The surface that this nanobody covers on its target, an alkyl hydroperoxide reductase protein from Nitrososphaerota, is built from two helical stretches and a short loop. It mixes nonpolar side chains, including methionine, proline and alanine, with polar ones such as histidine and serine.

The target sequence is: MSAVIGEKVPNFGVSEWVQGAPTNFDQEKDHIVLVEVFQVNCPGCFMHALPEAIEIYNKYKDEGVRVIGIATAFEDFDKNTLDNLKMLAETGEVVGETKSAFQMSGQLQEGNKLPYKIPFPLAIKEF

The starting nanobody, a VHH domain of 113 residues, is: DVQLVESGGGLVQPGGSLRLSCAASESTFSRYAMAWYRQGPGEQRELVAVINIKGSGNYADSVKGRFTISRDNAKNMVYLLMSNLRPEDTAVYYCNRFYGKPWGQGTQVTVSS

A model of the two together, with the target as the first chain:
């Protein structure tokens, strides 16, 4: 797909960026991009997948690797929402089964907060 | 990658006891909550017990008061002491990081008279 002057370039299929500067495939074409797809209500995403993506981000961010996170919903639509993604990005607060898992693991911080910060851009999937 | 090897299963009579062991090959073991799961015949895998990073256990209602989870971070070991075993405790038992993957082979526990 080609673009002309003044047209939007293809995006990552997202409707809103809640953390970090918006980006797209054309802006990232000279970089290796790791796209971490997750749901806000997903214990395994937050306990394992996102921490692993953060390790990659921290290790390679100065070597041309980019990491972005895209929140999606294919279940639990009442919890996998833009509002909950914004709350996560703004305050670190987690909900639902993600919250319960961190409580059970002894890692939930005061205010129902994630025990780490996500350092890379976050967006919500366009549906 | 973390490799997990479960052991200590066997055949036991109702009311009996077993201690399951889980050996982890990863030196970062102490940074994770660890869990025991079980899968009975034709059933989905279910959580049995979780031990948090500080050593406190949490249990499914069906095993509370009968099972004790513990850990030895120096040896990268997790244990499940099972007491007052019942036929419904018959299952393959798996150890993993809480919400972790992949799964080991598990260890079979059979409670039968």

Residues are numbered sequentially along each chain, not by an antibody scheme. All structures and binding outcomes here come from prediction, and none has been measured.

In the starting model, F98 and Y99 of the binder's CDR3 lie on a nonpolar patch formed by target P43, M47, A101 and M104. Binder Y32, in CDR1, and R97, in CDR3, rest against target H48. Binder A33, in CDR1, and V50, N52 and N58, in CDR2, meet the target between M104 and G106. Each candidate is made from the best design so far, called the current lead, and is compared with it.

The pair Y99S and G100S is predicted to be a large loss for binding. In the current lead, Y99 covers target P43, M47 and A101, while G100 only grazes target H48. The candidate cannot be placed on the target with confidence. Serine is probably too small and polar to replace the ring, although losing the flexible glycine may also disturb CDR3.

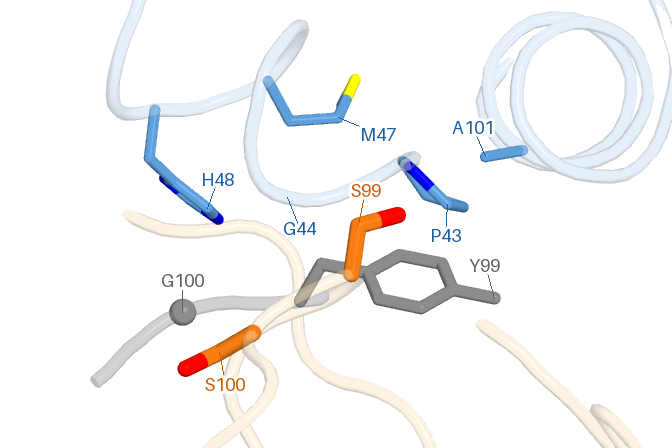
Y99S and G100S are shown with the old side chains in gray, the new ones in orange, and target P43, G44, M47, H48 and A101 in blue. Dashes in these pictures mark polar contacts in a single prediction; the text goes by what most predictions agree on, which may be fewer bonds.

With Y32H and G100T in place, modelled binding is far weaker than for the current lead. Both original residues lie by target H48, the tyrosine against it and the glycine just within reach, and no reliable pose emerges once they are replaced. A smaller, more polar ring or a branched side chain in place of glycine could each unsettle this region.

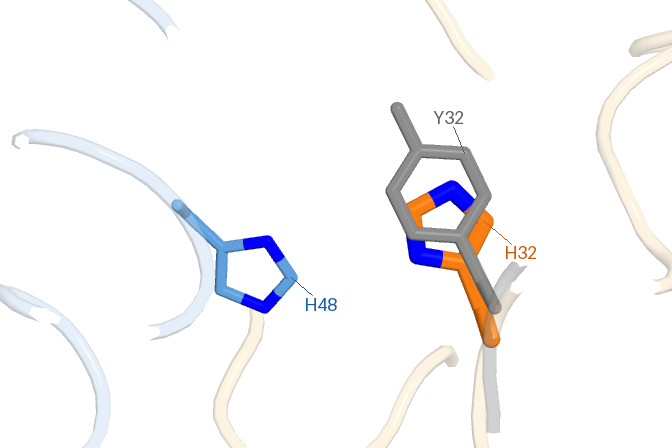
Y32H is shown beside target H48.

Consider R97L with G100A. The pair leaves predicted binding about the same. Leucine rests against target H48 as arginine did, and alanine makes fuller contact with it than glycine. This suggests that position 97 can serve through its carbon chain without a positive charge. The candidate brings no advantage, so the starting design remains the current lead.

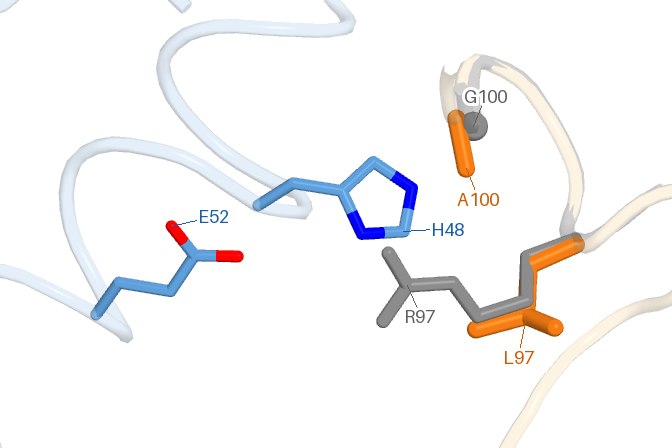
R97L and G100A are shown with target H48 and E52.

The combination of Y32F and V50T is a predicted loss for binding. Both positions keep their partners, with F32 against target H48 and T50 against target M104, so the contacts do not explain the result. Threonine may bring an unwelcome hydroxyl to the nonpolar methionine, but this candidate cannot separate the two changes.

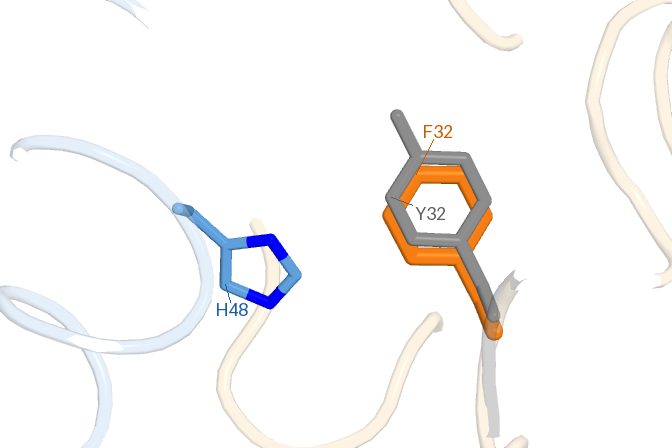
Y32F is shown next to target H48.

With T28S and Y32F in place, computed binding is stronger than for the current lead. Phenylalanine preserves the ring contact with target H48, so the tyrosine hydroxyl appears dispensable. Position 28, also in CDR1, makes no lasting target contact as either threonine or serine. Neither change can be credited alone, though the result casts suspicion on V50T in the previous candidate. Both changes are carried forward in the new lead.

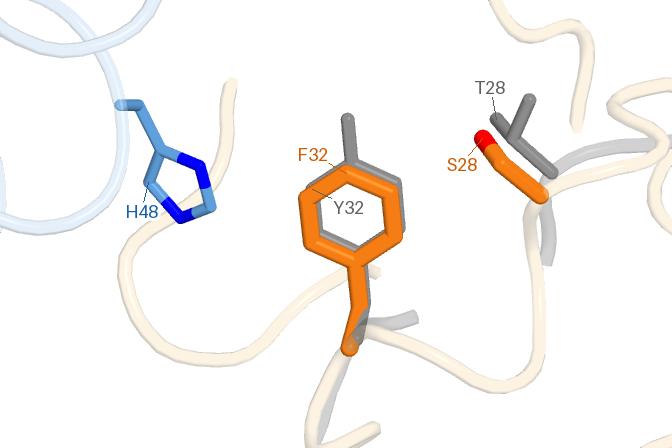
Y32F and T28S are shown with target H48.

Now take I53Q with Y99I. Together they are predicted to hurt binding. I53, in CDR2, forms a backbone-to-backbone hydrogen bond with target S105 and lies against target G106 and Q107, whereas glutamine instead hydrogen bonds to Q107. I99 keeps target P43 and gains a backbone hydrogen bond to target H48, but gives up target M47 and A101. Contacts also change elsewhere: binder F32 leaves target H48, and binder R31 forms a salt bridge with target E55. The new polar contacts apparently do not repay the lost packing.

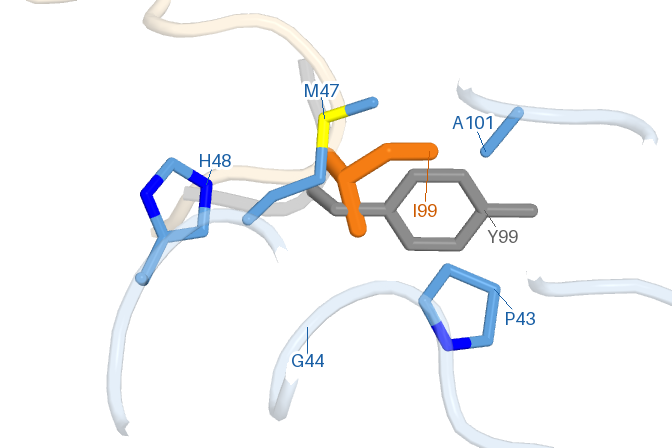
Y99I is shown among target P43, G44, M47, H48 and A101.

N52D with F98K is a severe loss for predicted binding. In the current lead, N52 touches target S105, while F98 lies against target M47, A101 and M104 and hydrogen bonds through its backbone to target H48. The candidate has no dependable pose. Burying lysine among nonpolar groups is likely to be costly, and the new charge at position 52 may add to the cost.

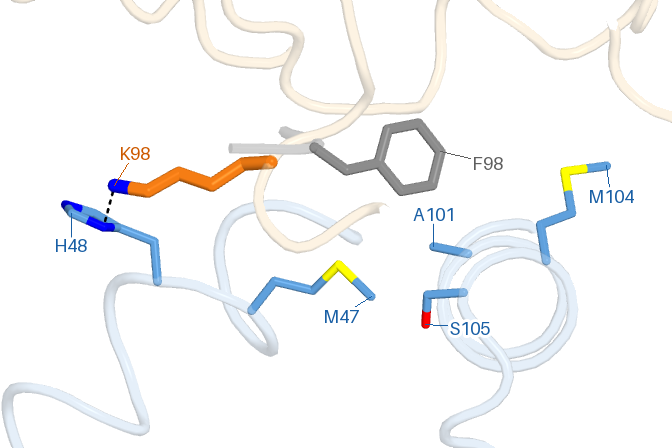
F98K is shown with target M47, H48, A101, M104 and S105.

With I53S in place, expected binding is about the same as for the current lead. Serine loses the backbone hydrogen bond to target S105 and the contacts with target G106 and Q107. Some other packing is lost too, but binder R31 pairs with target E55, binder L47 reaches target M104, and binder V50 reaches target S105. These gains may offset the losses. The change is not kept.

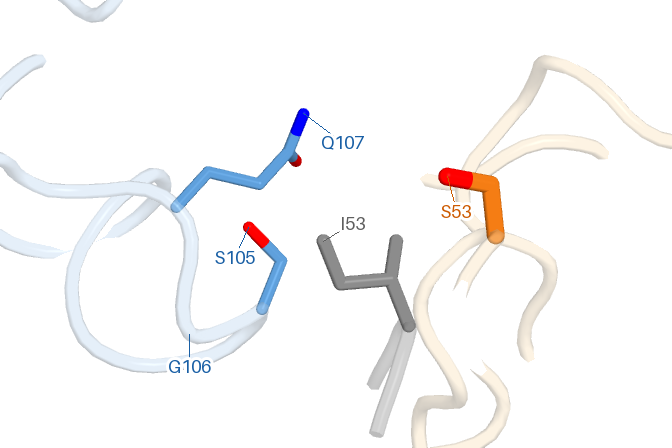
I53S is shown beside target S105, G106 and Q107.

Consider V50T with Y99S. The pair greatly harms predicted binding. Valine had rested on target M104 and tyrosine on target P43, M47 and A101, and their replacements yield no trustworthy complex. Both candidates containing Y99S fare very poorly, which fits a need for nonpolar bulk at position 99, although neither tests that change alone.

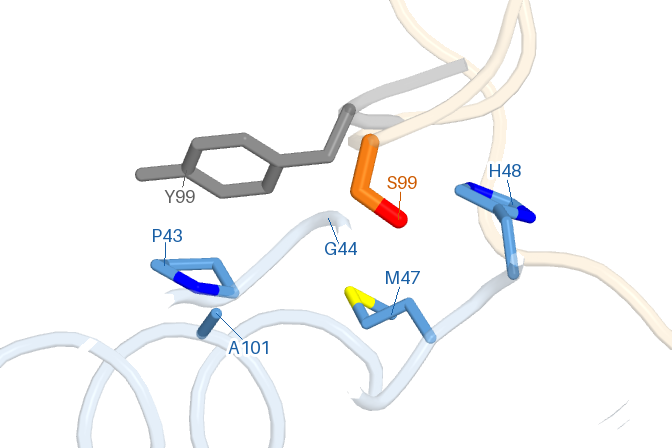
Y99S is shown with the candidate laid onto the earlier design's pose, near target P43, G44, M47, H48 and A101.

N52D with I53S is computed to be a large loss for binding. Where asparagine lay against target S105, aspartate only brushes S105 and G106, and S53 again lacks the contacts of isoleucine. Because I53S alone is about neutral, the comparison points to N52D, at least in this combination. Aspartate resembles asparagine in shape, but it is charged and its side chain cannot donate a hydrogen bond, which may suit the nearby target backbone poorly.

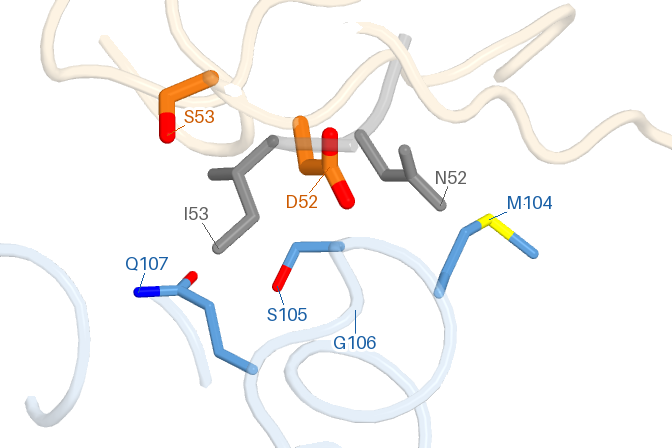
N52D and I53S are shown with target M104, S105, G106 and Q107.

With I53T in place, modelled binding is weaker than for the current lead. Threonine only skims target S105, losing the backbone hydrogen bond and the packing against target G106 and Q107. Serine loses these too without penalty, so their absence is not a sufficient explanation. The difference may be that threonine brings no compensating contacts elsewhere.

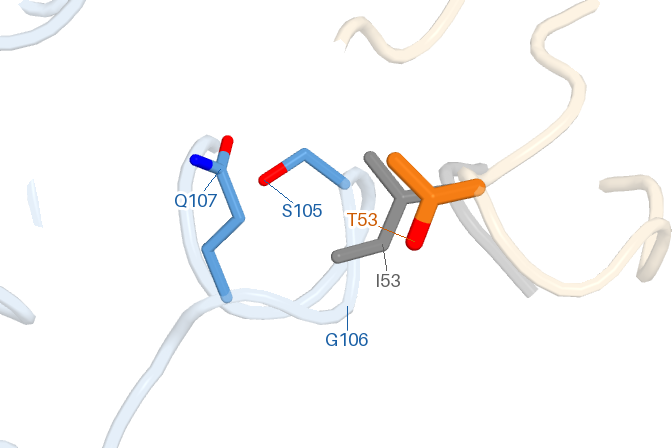
I53T is shown next to target S105, G106 and Q107.

Turn to F98V. It sharply reduces predicted binding. The phenylalanine ring spans target M47, A101 and M104, and with valine the binder finds no convincing placement. Since valine is also nonpolar, this single change suggests that the site needs size and reach as well as hydrophobicity.

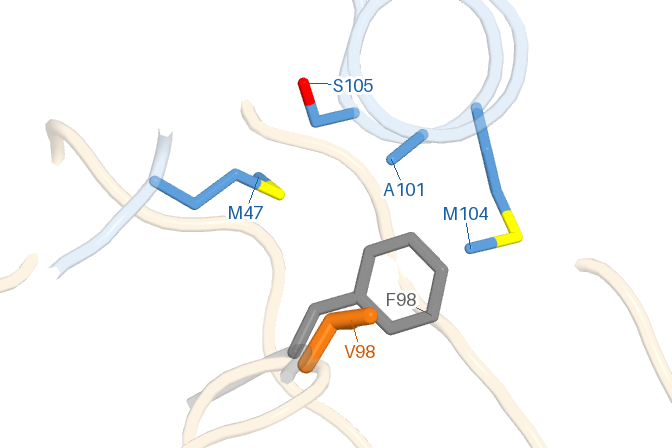
F98V is shown with target M47, A101, M104 and S105.

F98I is a large predicted loss for binding. Isoleucine retains the backbone hydrogen bond to target H48 and the contact with target M47, and it touches target S105, but it no longer reaches target A101 or M104. A broad, flat ring seems to fill this space in a way that neither branched side chain can.

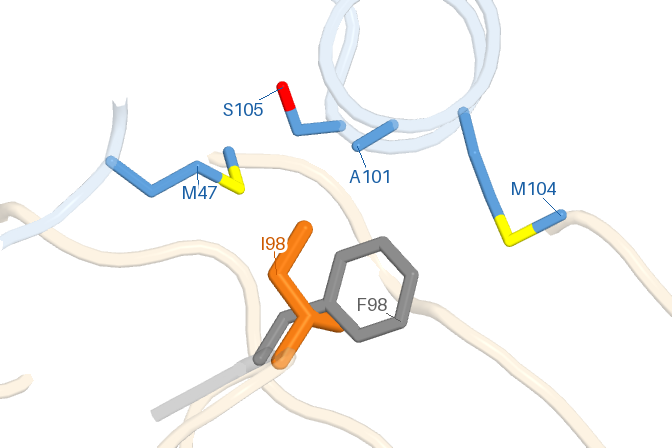
F98I is shown with target M47, A101, M104 and S105.

With R31L in place, predicted binding is stronger than for the current lead. Arginine at this CDR1 position only grazes target Q107, whereas leucine lies against target E52 and E55 in a shifted pose. Glutamate has nonpolar methylene groups below its charged tip, and leucine plausibly settles on these.

The shift brings binder F32 against target E52 and moves binder V50 from target M104 to S105. It also removes the packing of binder A33 and the backbone hydrogen bond of binder I53 at target S105, and it places binder E26 near the like charge of target E52. The gain may therefore reflect the whole rearrangement. R31L is carried forward in the new lead.

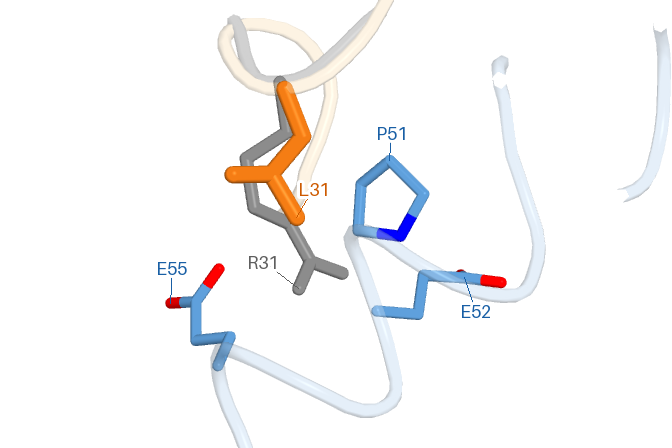
R31L is shown with the old binder laid onto the new pose, beside target P51, E52 and E55.

Now take N52H with F98P. The pair is expected to hurt binding severely. In the current lead, N52 hydrogen bonds to the backbone of target S105 and touches target Q107. F98 contacts target A101, M104 and S105, with its backbone bonded to target H48. The candidate gives no reliable pose. Proline removes both the aromatic ring and the backbone NH, while histidine may not fit where asparagine does, so either could be responsible.

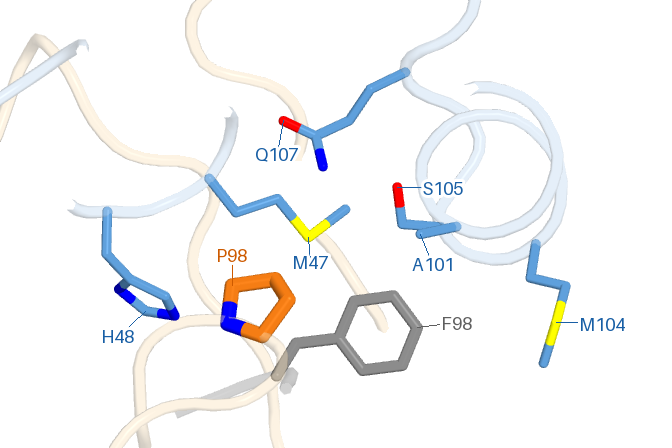
F98P is shown among target M47, H48, A101, M104, S105 and Q107.

A33L with R97K is a major loss for modelled binding. A33 lies at the edge of contact with target M47 and Q107, R97 rests on target H48, and the altered binder cannot be confidently positioned. Position 97 accepted leucine in an earlier design, so crowding at position 33 is a reasonable guess, but the lysine is not ruled out.

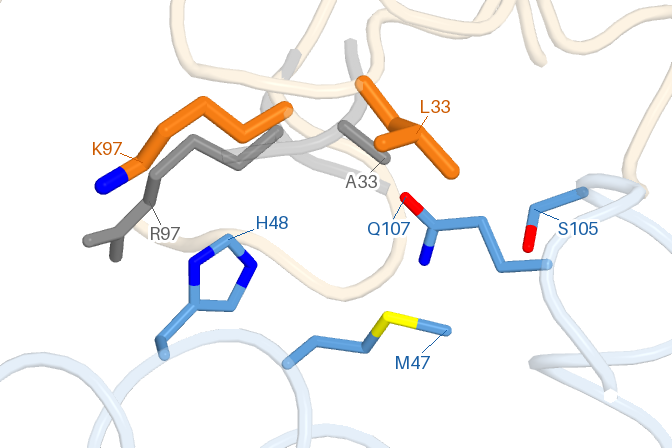
A33L and R97K are shown with target M47, H48, S105 and Q107.

With N52L in place, computed binding is far weaker than for the current lead. Leucine is close to asparagine in size, but its side chain cannot make the hydrogen bond to the backbone of target S105, and no credible pose remains. Together with the aspartate and histidine candidates, this suggests that position 52 needs a compact, neutral hydrogen bond donor.

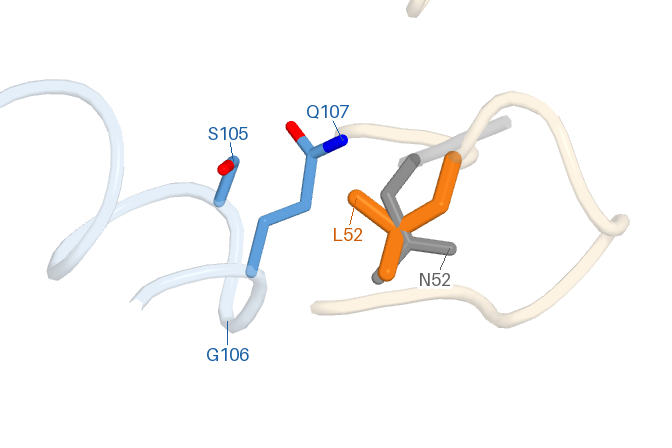
N52L is shown beside target S105, G106 and Q107.

Consider F32I. It weakens predicted binding. Phenylalanine touches target H48 and E52, while isoleucine makes no consistent target contact. Its neighbor L31 also loses target E52 and E55. Renewed contacts from binder V50 to target M104, and from binder F98 and Y99 to target M47, do not appear to compensate. The ring may help hold this part of CDR1 against the target helix.

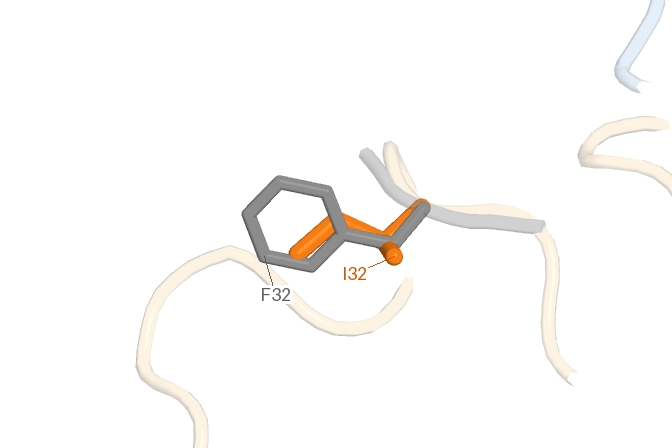
F32I is shown with the old binder laid onto the new pose, with no target residue near enough to be drawn.

The best design overall carries T28S, R31L and Y32F. It is predicted to bind better than the starting nanobody, and its interface is modelled with confidence.

Its sequence is: DVQLVESGGGLVQPGGSLRLSCAASESSFSLFAMAWYRQGPGEQRELVAVINIKGSGNYADSVKGRFTISRDNAKNMVYLLMSNLRPEDTAVYYCNRFYGKPWGQGTQVTVSS

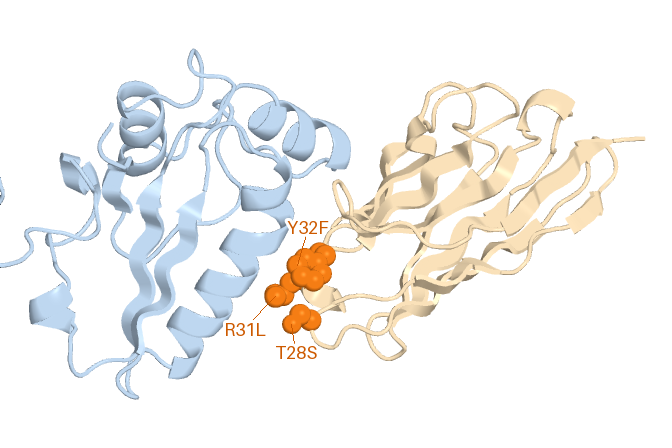
The whole final complex is shown with the target in pale blue, the binder in pale orange, and the side chains that differ from the start as orange spheres.

For this target, the predictions favor a binder that lays aromatic CDR3 side chains on the nonpolar patch, with F98 against target A101 and M104 and Y99 against target P43 and A101. The evidence is firmest for F98, which is tested by single changes. In CDR1, they favor phenylalanine at position 32 against target H48 and E52, and leucine over arginine at position 31, even beside the target's glutamates. In CDR2, they favor asparagine at position 52, which joins binder N58 in hydrogen bonding to the backbone of target S105.

Binder positions 53, 97 and 100 show some freedom in earlier leads, tolerating I53S or the pair R97L and G100A, though not I53T. The predictions argue against branched aliphatic replacements for the rings at 32 and 98, and against a charged or purely nonpolar residue at 52. Less certainly, because the changes come in pairs, they also disfavor a smaller residue at 99, a polar one at 50 and added bulk at 33.